Student: The target is a thioesterase from Malikia spinosa: MPRLQFQPAARYAFATEMPIEPGQINEGGHLDNVQLLALVSVARTRFFTWLGYSVLDVAGHAFFVADQAVQYRSEGQPGEVLRIEMTPADLNPKGFDLMFRVSAAQSGREVALGKIGLVCVDMVSRKPSPMPEAFSQRLCAD

The starting minibinder is: EEEIYEFDENGRFRIFELENGDVLFALFMEEDDDDDDGDRVEYVYSFRLFPDDEEDAEYRLRRLEREAGDSPVLRRFVDIIREFLEEFRRRRRR

Modelled complex:
């Protein structure tokens, strides 16, 4: 039976680090998968800020998660700092994929690999819409 | 409304209909790692269907289909999403 394999991006344009906090550790003694995705969500907000925008305000548009694919390779441990790398990919008129890689910053151990499909939404109509052109150009400027 | 389908021991599927008419499909699955001594690898997929933009949904679904390869669980996930997309197409034509 063929197995689905995730491929990391050739490089990641953005990186941020976040420590695992005690409240994010489950009773099994490791970072909960839901909490990992919450940290990725924070990293995504930082990515938009790094571009010069807000995830909820790109010229009257916002970006919402349309799809997601995540491979969990190992568990985050208490005391670790996670390095979350991100880069845009597969741009289309109404959105793009945000590729990400999570690792333990000290050791380089792979924690998770995945992508977040983002769709641009016009906040007046509340429907998917084309991305503002300036934003599309900014995504490509790396 | 939550709906759970069990494909086999390696996958669990849920469908959520949201207040705004969007449908969220979620798949949690585990597979054996071919490169390791029998460890299982966890995957999570989600797919959000915006009923007012079938071109976007079709584009994203075709990408997921390519990524699914020969995985029976993920191909079934794609099939279920396509069935919902076809139903939305029929409703919009009426």
């Amino acid at each position: 039976m063929p197995r689905l394999q995730f491929q990391p991006a050739a490089r990641y344009a953005f990186a941020t680090e976040m420590p695992i906090e005690p409240g994010q550790i489950n009773e099994g003694g490791h970072l909960d998968n839901v909490q990992l995705l919450a940290l990725v969500s924070v990293a995504r907000t930082r990515f938009f800020t790094w571009l010069g925008y807000s995830v909820l305000d790109v010229a009257g548009h916002a970006f919402f998660v349309a799809d997601q694919a995540v491979q969990y390779r190992s568990e985050g441990q208490p005391g670790e700092v996670l390095r979350i790398e991100m880069t845009p990919a597969d741009l289309n008129p109404k959105g793009f994929d945000l590729m990400f890689r999570v690792s333990a910053a000290q050791s380089g151990r792979e924690v998770a690999l995945g992508k977040i499909g983002l769709v641009c939404v016009d906040m007046v109509s509340r429907k998917p819409s084309p991305m503002p052109e300036a934003f599309s150009q900014r995504l490509c400027a790396d | 409304e939550e709906e759970i389908y069990e494909f086999d021991e390696n996958g669990r599927f849920r469908i959520f209909e949201l207040e705004n008419g969007d449908v969220l499909f979620a798949l949690f699955m585990e597979e054996d790692d071919d490169d390791d001594d029998g460890d299982r690898v966890e995957y999570v997929y989600s797919f959000r269907l915006f009923p007012d933009d079938e071109e976007d949904a079709e584009y994203r679904l075709r990408r997921l289909e390519r990524e699914a390869g020969d995985s029976p669980v993920l191909r079934r996930f794609v099939d279920i999403i396509r069935e919902f997309l076809e139903e939305f197409r029929r409703r919009r034509r009426r």

Tutor: Every structure here is computed, and every change in binding reflects how a prediction model rates the interface, not a measurement.

Student: What happens when the binder takes Y45H, F50A and R60Y together?

Tutor: They are predicted to impair binding severely. In the parent, strand residue Y45 rests against target F6 and A69, loop residue F50 covers target A66, V119 and P128, and helix residue R60 pairs with target D67. The variant cannot be placed reliably, so the cause is unresolved and the parent stays.

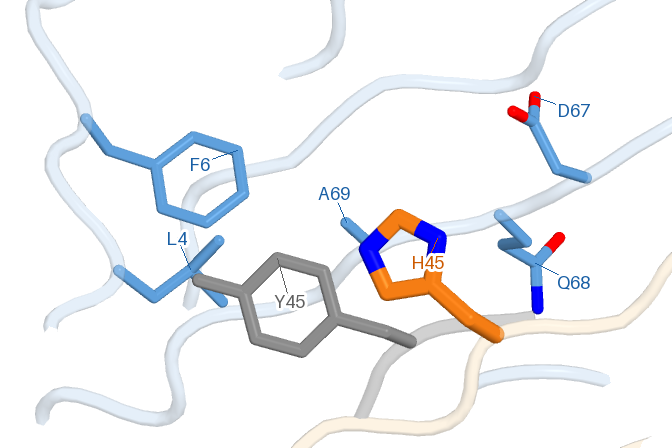
Binder Y45H near target F6 and A69, with the old side chain gray, the new one orange and target residues blue. In every panel, a dashed line is a polar contact in that particular model; some don't hold up in repeat predictions, and the text doesn't count them.

Student: What about D39R?

Tutor: Computed binding is essentially unchanged. This loop aspartate has no stable contact, and arginine only grazes target R73, so the charge reversal seems to matter little. It is not kept.

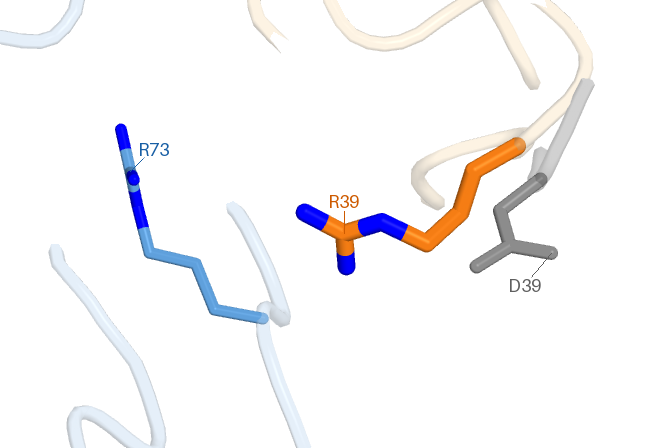
Binder D39R beside target R73.

Student: And E42N, R60S and S71D?

Tutor: That variant is predicted to bind much worse. The parent's E42 hydrogen-bonds to target N33 and lies against target Y72, while S71 just brushes target P2. Serine at 60 is too short and lacks the charge to replace the salt bridge, but without a dependable structure no single mutation can be blamed. All are dropped.

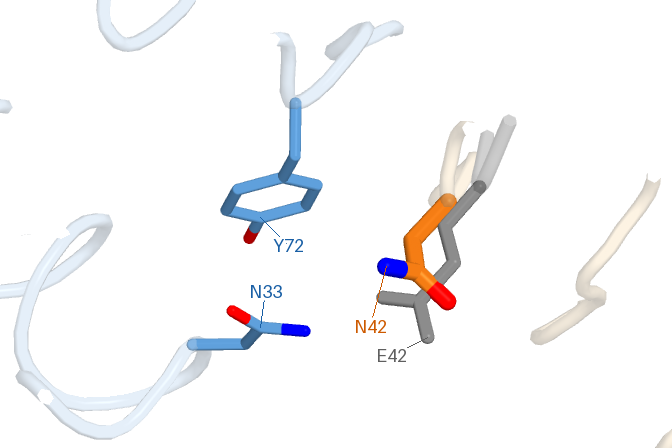
Binder E42N with target N33 and Y72.

Student: How does A68L do?

Tutor: It is predicted to weaken binding and is discarded. The helix alanine makes no lasting contact. Leucine reaches target L4, but binder Y45 loses target F6, suggesting that extra bulk here disturbs neighboring packing.

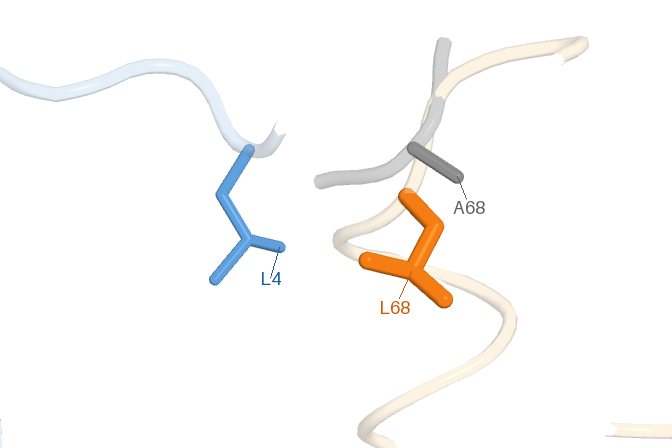
Binder A68L next to target L4.

Student: What does Y43I do?

Tutor: It is predicted to leave binding about the same, so the parent stands. Isoleucine keeps this strand position against target F6 and Q71 but gives up tyrosine's hydrogen bond to Q71. Nonpolar contact may be the main job here.

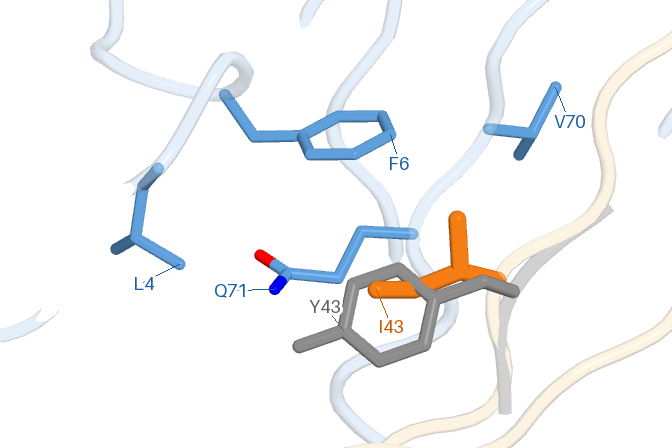
Binder Y43I with target F6 and Q71.

Student: Suppose the step is Y45W with A68F?

Tutor: Computed binding goes down, and neither is kept. Both enlarge side chains, one at the contact with target F6 and A69, the other where leucine was already unfavorable. Crowding is plausible, though the modelled complex is too uncertain to show it.

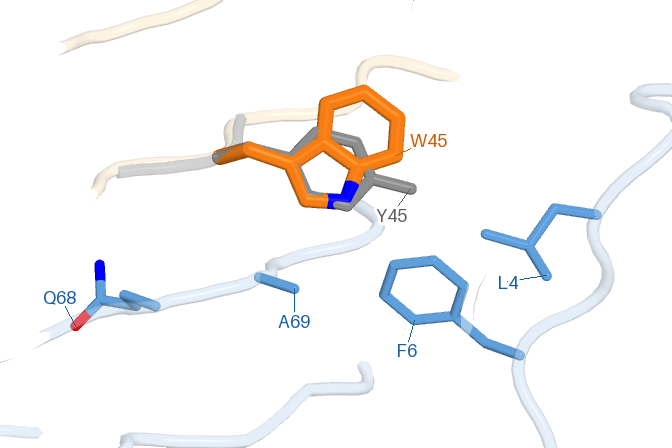
Binder Y45W near target F6 and A69.

Student: What comes of D33W, E67W and P72Y?

Tutor: They are predicted to diminish binding and are set aside. Binder W33 makes fuller contact with target R3, and binder Y72, like the proline, finds no steady partner. On the helix, W67 lies against target A69 and K115 but forfeits glutamate's salt bridge to K115. Binder Y45 and F50 also lose packing, so the added rings may cost more than they supply.

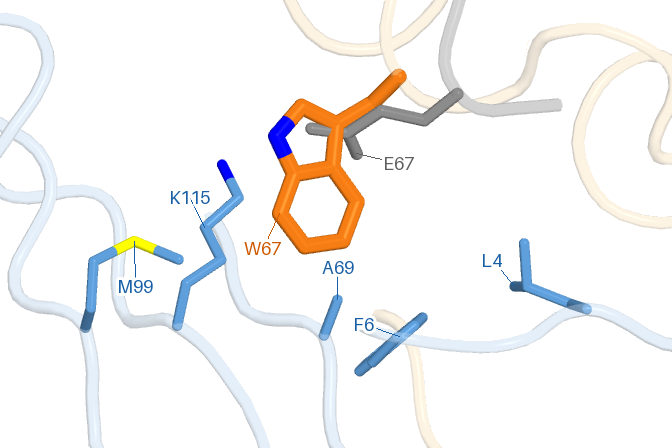
Binder E67W with target A69 and K115.

Student: And D52E with D56Y?

Tutor: This pair is predicted to improve binding, and it becomes the parent. E52 touches target K127 just as the aspartate did. On the helix, D56 hardly reaches target V119, whereas tyrosine settles against both V119 and target K94. A ring suits valine and the hydrocarbon stem of lysine, making Y56 the likelier contributor, though it is not tested alone.

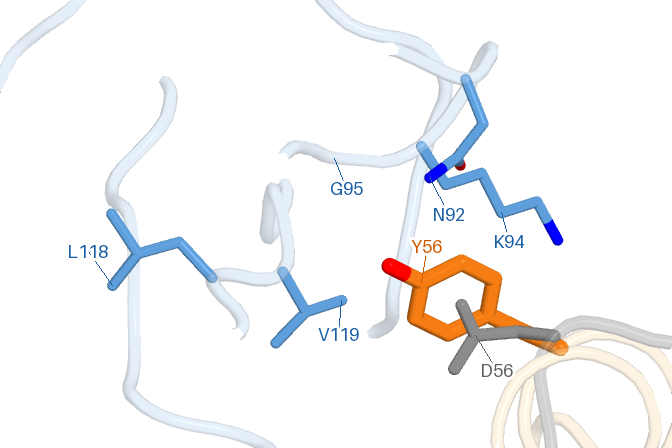
Binder D56Y with target K94 and V119.

Student: How about E42D, E67Y and L74W?

Tutor: The result is predicted to bind worse, so the parent holds. The shorter D42 keeps its backbone pairing with target Y72 but loses the side-chain contacts with Y72 and target N33. Y67 trades the salt bridge to target K115 for contact with target L4. W74 stays against L4 and adds a hydrogen bond to the backbone of target P2, which apparently does not compensate.

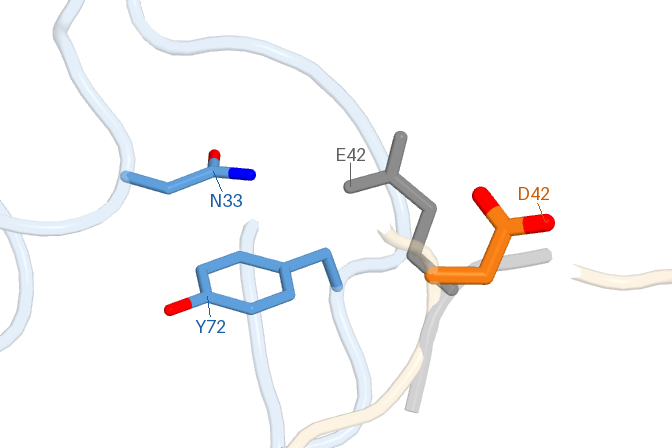
Binder E42D with target N33 and Y72.

Student: What if Y45W is paired with R60L?

Tutor: Computed binding falls sharply, with no trustworthy placement, and both are dropped. Tryptophan may fit poorly where tyrosine meets target L4, F6 and A69, and leucine cannot form a salt bridge with target D67. Every step replacing R60 has been very unfavorable, although always alongside other mutations.

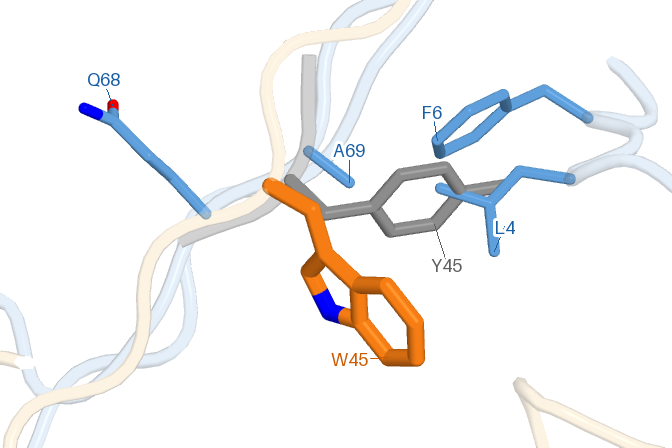
Binder Y45W near target L4, F6 and A69.

Student: What does S71Y give?

Tutor: It is predicted to strengthen binding and is carried forward. The loop serine only skims target L4, while tyrosine lies against target R3 and L4. The gain plausibly comes from covering more of the target's N-terminal segment.

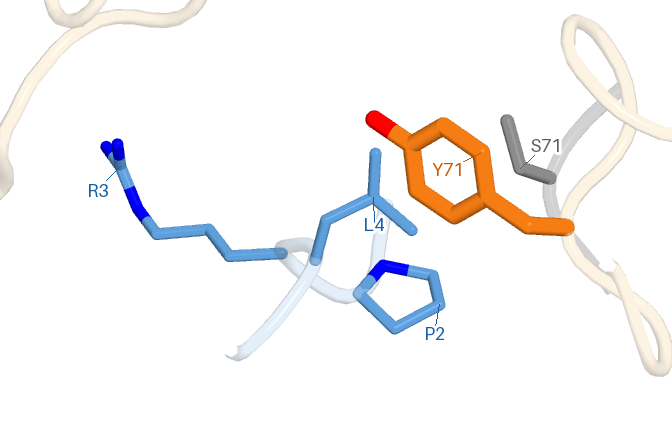
Binder S71Y with target R3 and L4.

Student: And E42V?

Tutor: Predicted binding holds level, and the parent is retained. Valine loses the hydrogen bond to target N33 but preserves both backbone pairing and side-chain contact with target Y72. The N33 bond therefore looks dispensable.

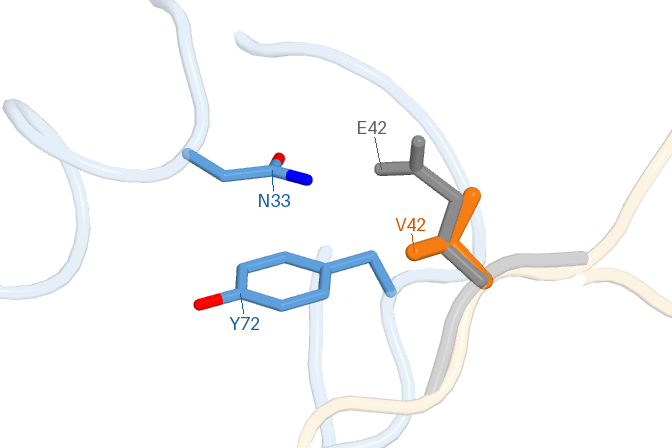
Binder E42V with target N33 and Y72.

Student: What about R63Y?

Tutor: Computed binding hardly moves, so it is not adopted. This helix arginine pairs with target D97 but sits near the like charge of target K115. Tyrosine hydrogen-bonds to both and to target D90, while binder R60 gains D97 and loses target A66. The gains and losses seem to cancel.

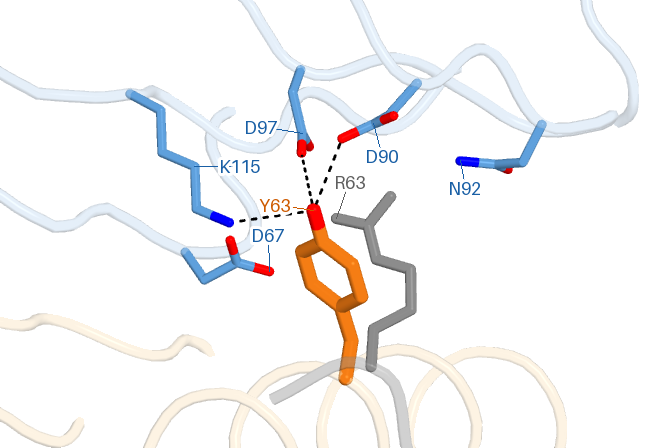
Binder R63Y with target D90, D97 and K115.

Student: Does N10I change anything?

Tutor: It is predicted to make little difference and is left out. Neither side chain at this loop position holds a contact with the target. Binder D34 loses its salt bridge to target R3, at no evident cost.

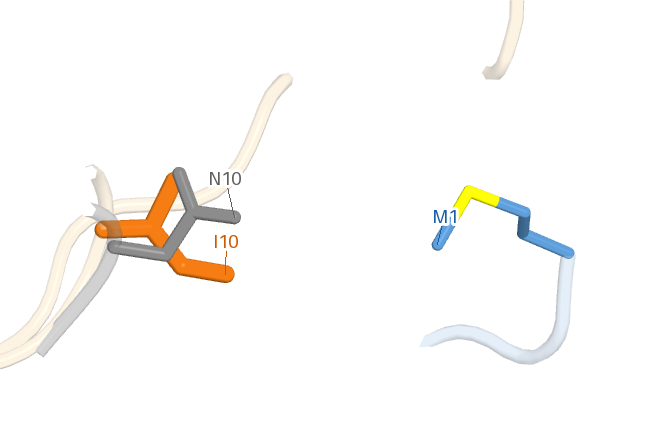
Binder N10I with target M1.

Student: What happens with Y45F, F50I and Y71N?

Tutor: Together they are predicted to boost binding, giving a new parent. F45 keeps target F6 and A69 and adds L4, all nonpolar partners suited to a ring without a hydroxyl. I50 moves from target A66 and V119 to P128. N71 gives up most of tyrosine's contact, so a ring there is not essential. Elsewhere, binder R60 and R63 gain salt bridges to target D97 and D90, respectively. The credit belongs to the set.

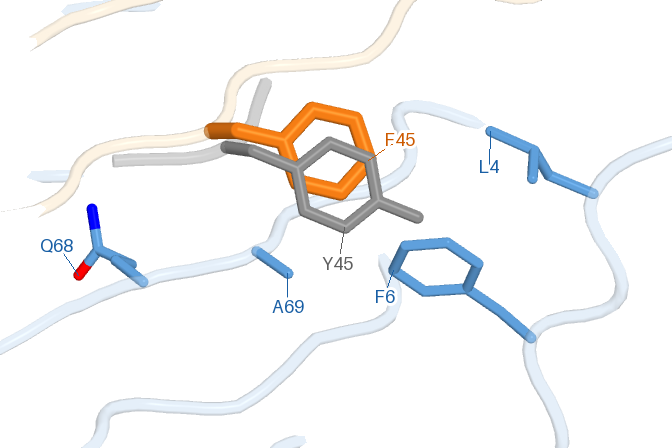
Binder Y45F with target L4, F6 and A69.

Student: And V41I?

Tutor: Binding is predicted to stay much as it is, and valine remains. Isoleucine keeps this strand position against target Q71 but loses target P2, while binder D33 gains a salt bridge to target R3. The extra carbon brings no clear benefit.

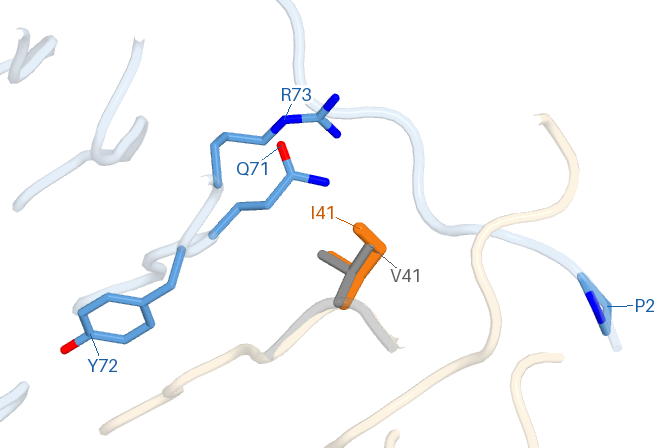
Binder V41I with target P2 and Q71.

Student: How do F45Y, S46T and R48Q fare?

Tutor: They are predicted to weaken binding and are not kept. Y45 touches the same target residues as phenylalanine, and T46 and Q48 preserve the backbone pairing with target Q68 and A66. Those contacts do not explain the drop, though elsewhere binder Y43 loses a hydrogen bond to the backbone of target L4, and binder R63 loses target D90.

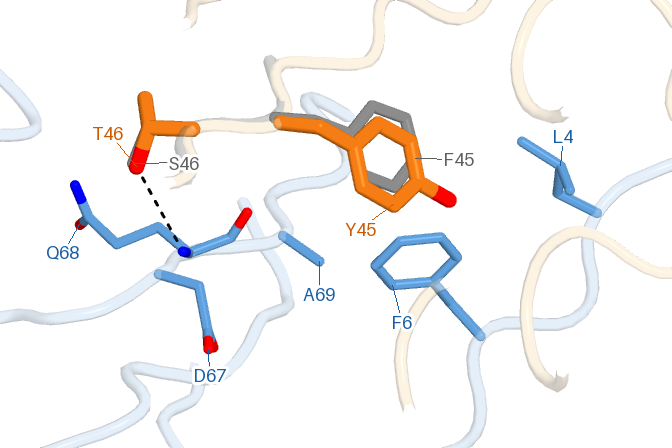
Binder F45Y and S46T with target L4, F6, Q68 and A69.

Student: Which design comes out best overall?

Tutor: The one carrying Y45F, F50I, D52E, D56Y and S71N. It is predicted to bind far better than the start, with a confidently modelled interface. Its sequence is: EEEIYEFDENGRFRIFELENGDVLFALFMEEDDDDDDGDRVEYVFSFRLIPEDEEYAEYRLRRLEREAGDNPVLRRFVDIIREFLEEFRRRRRR

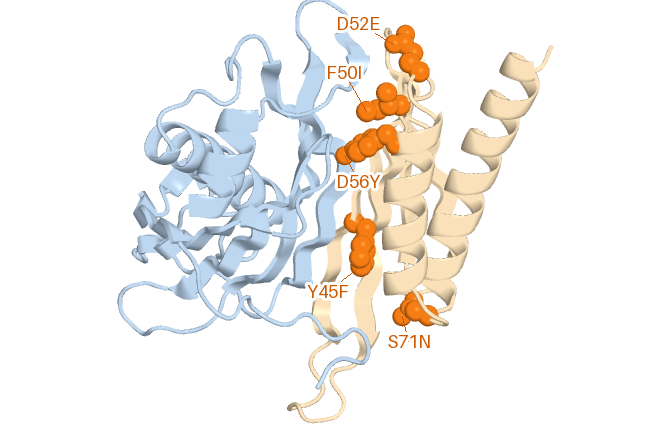
The final complex, with the target pale blue, the binder pale orange and side chains that differ from the start as orange spheres.

Student: So what does this target want from a binder?

Tutor: The predictions favor a strand whose positions 42, 44, 46 and 48 pair backbone to backbone with target Y72, V70, Q68 and A66. Binder 42 accepts glutamate or valine, both of which touch Y72. Tyrosine or isoleucine at 43 and phenylalanine at 45 cover the nonpolar patch around target F6. Further along, the best design sets isoleucine at 50 against target P128 and tyrosine at 56 against target K94 and V119.

Charge matching is favored too: binder R60 facing target D67 and D97, binder E67 facing target K115, and binder D53 facing target K94. Binder 63 takes arginine or tyrosine.

The predictions discourage bulk at binder 68 and, on evidence from combined mutations only, replacing R60, putting histidine or tryptophan at 45, or swapping E67 for an aromatic residue.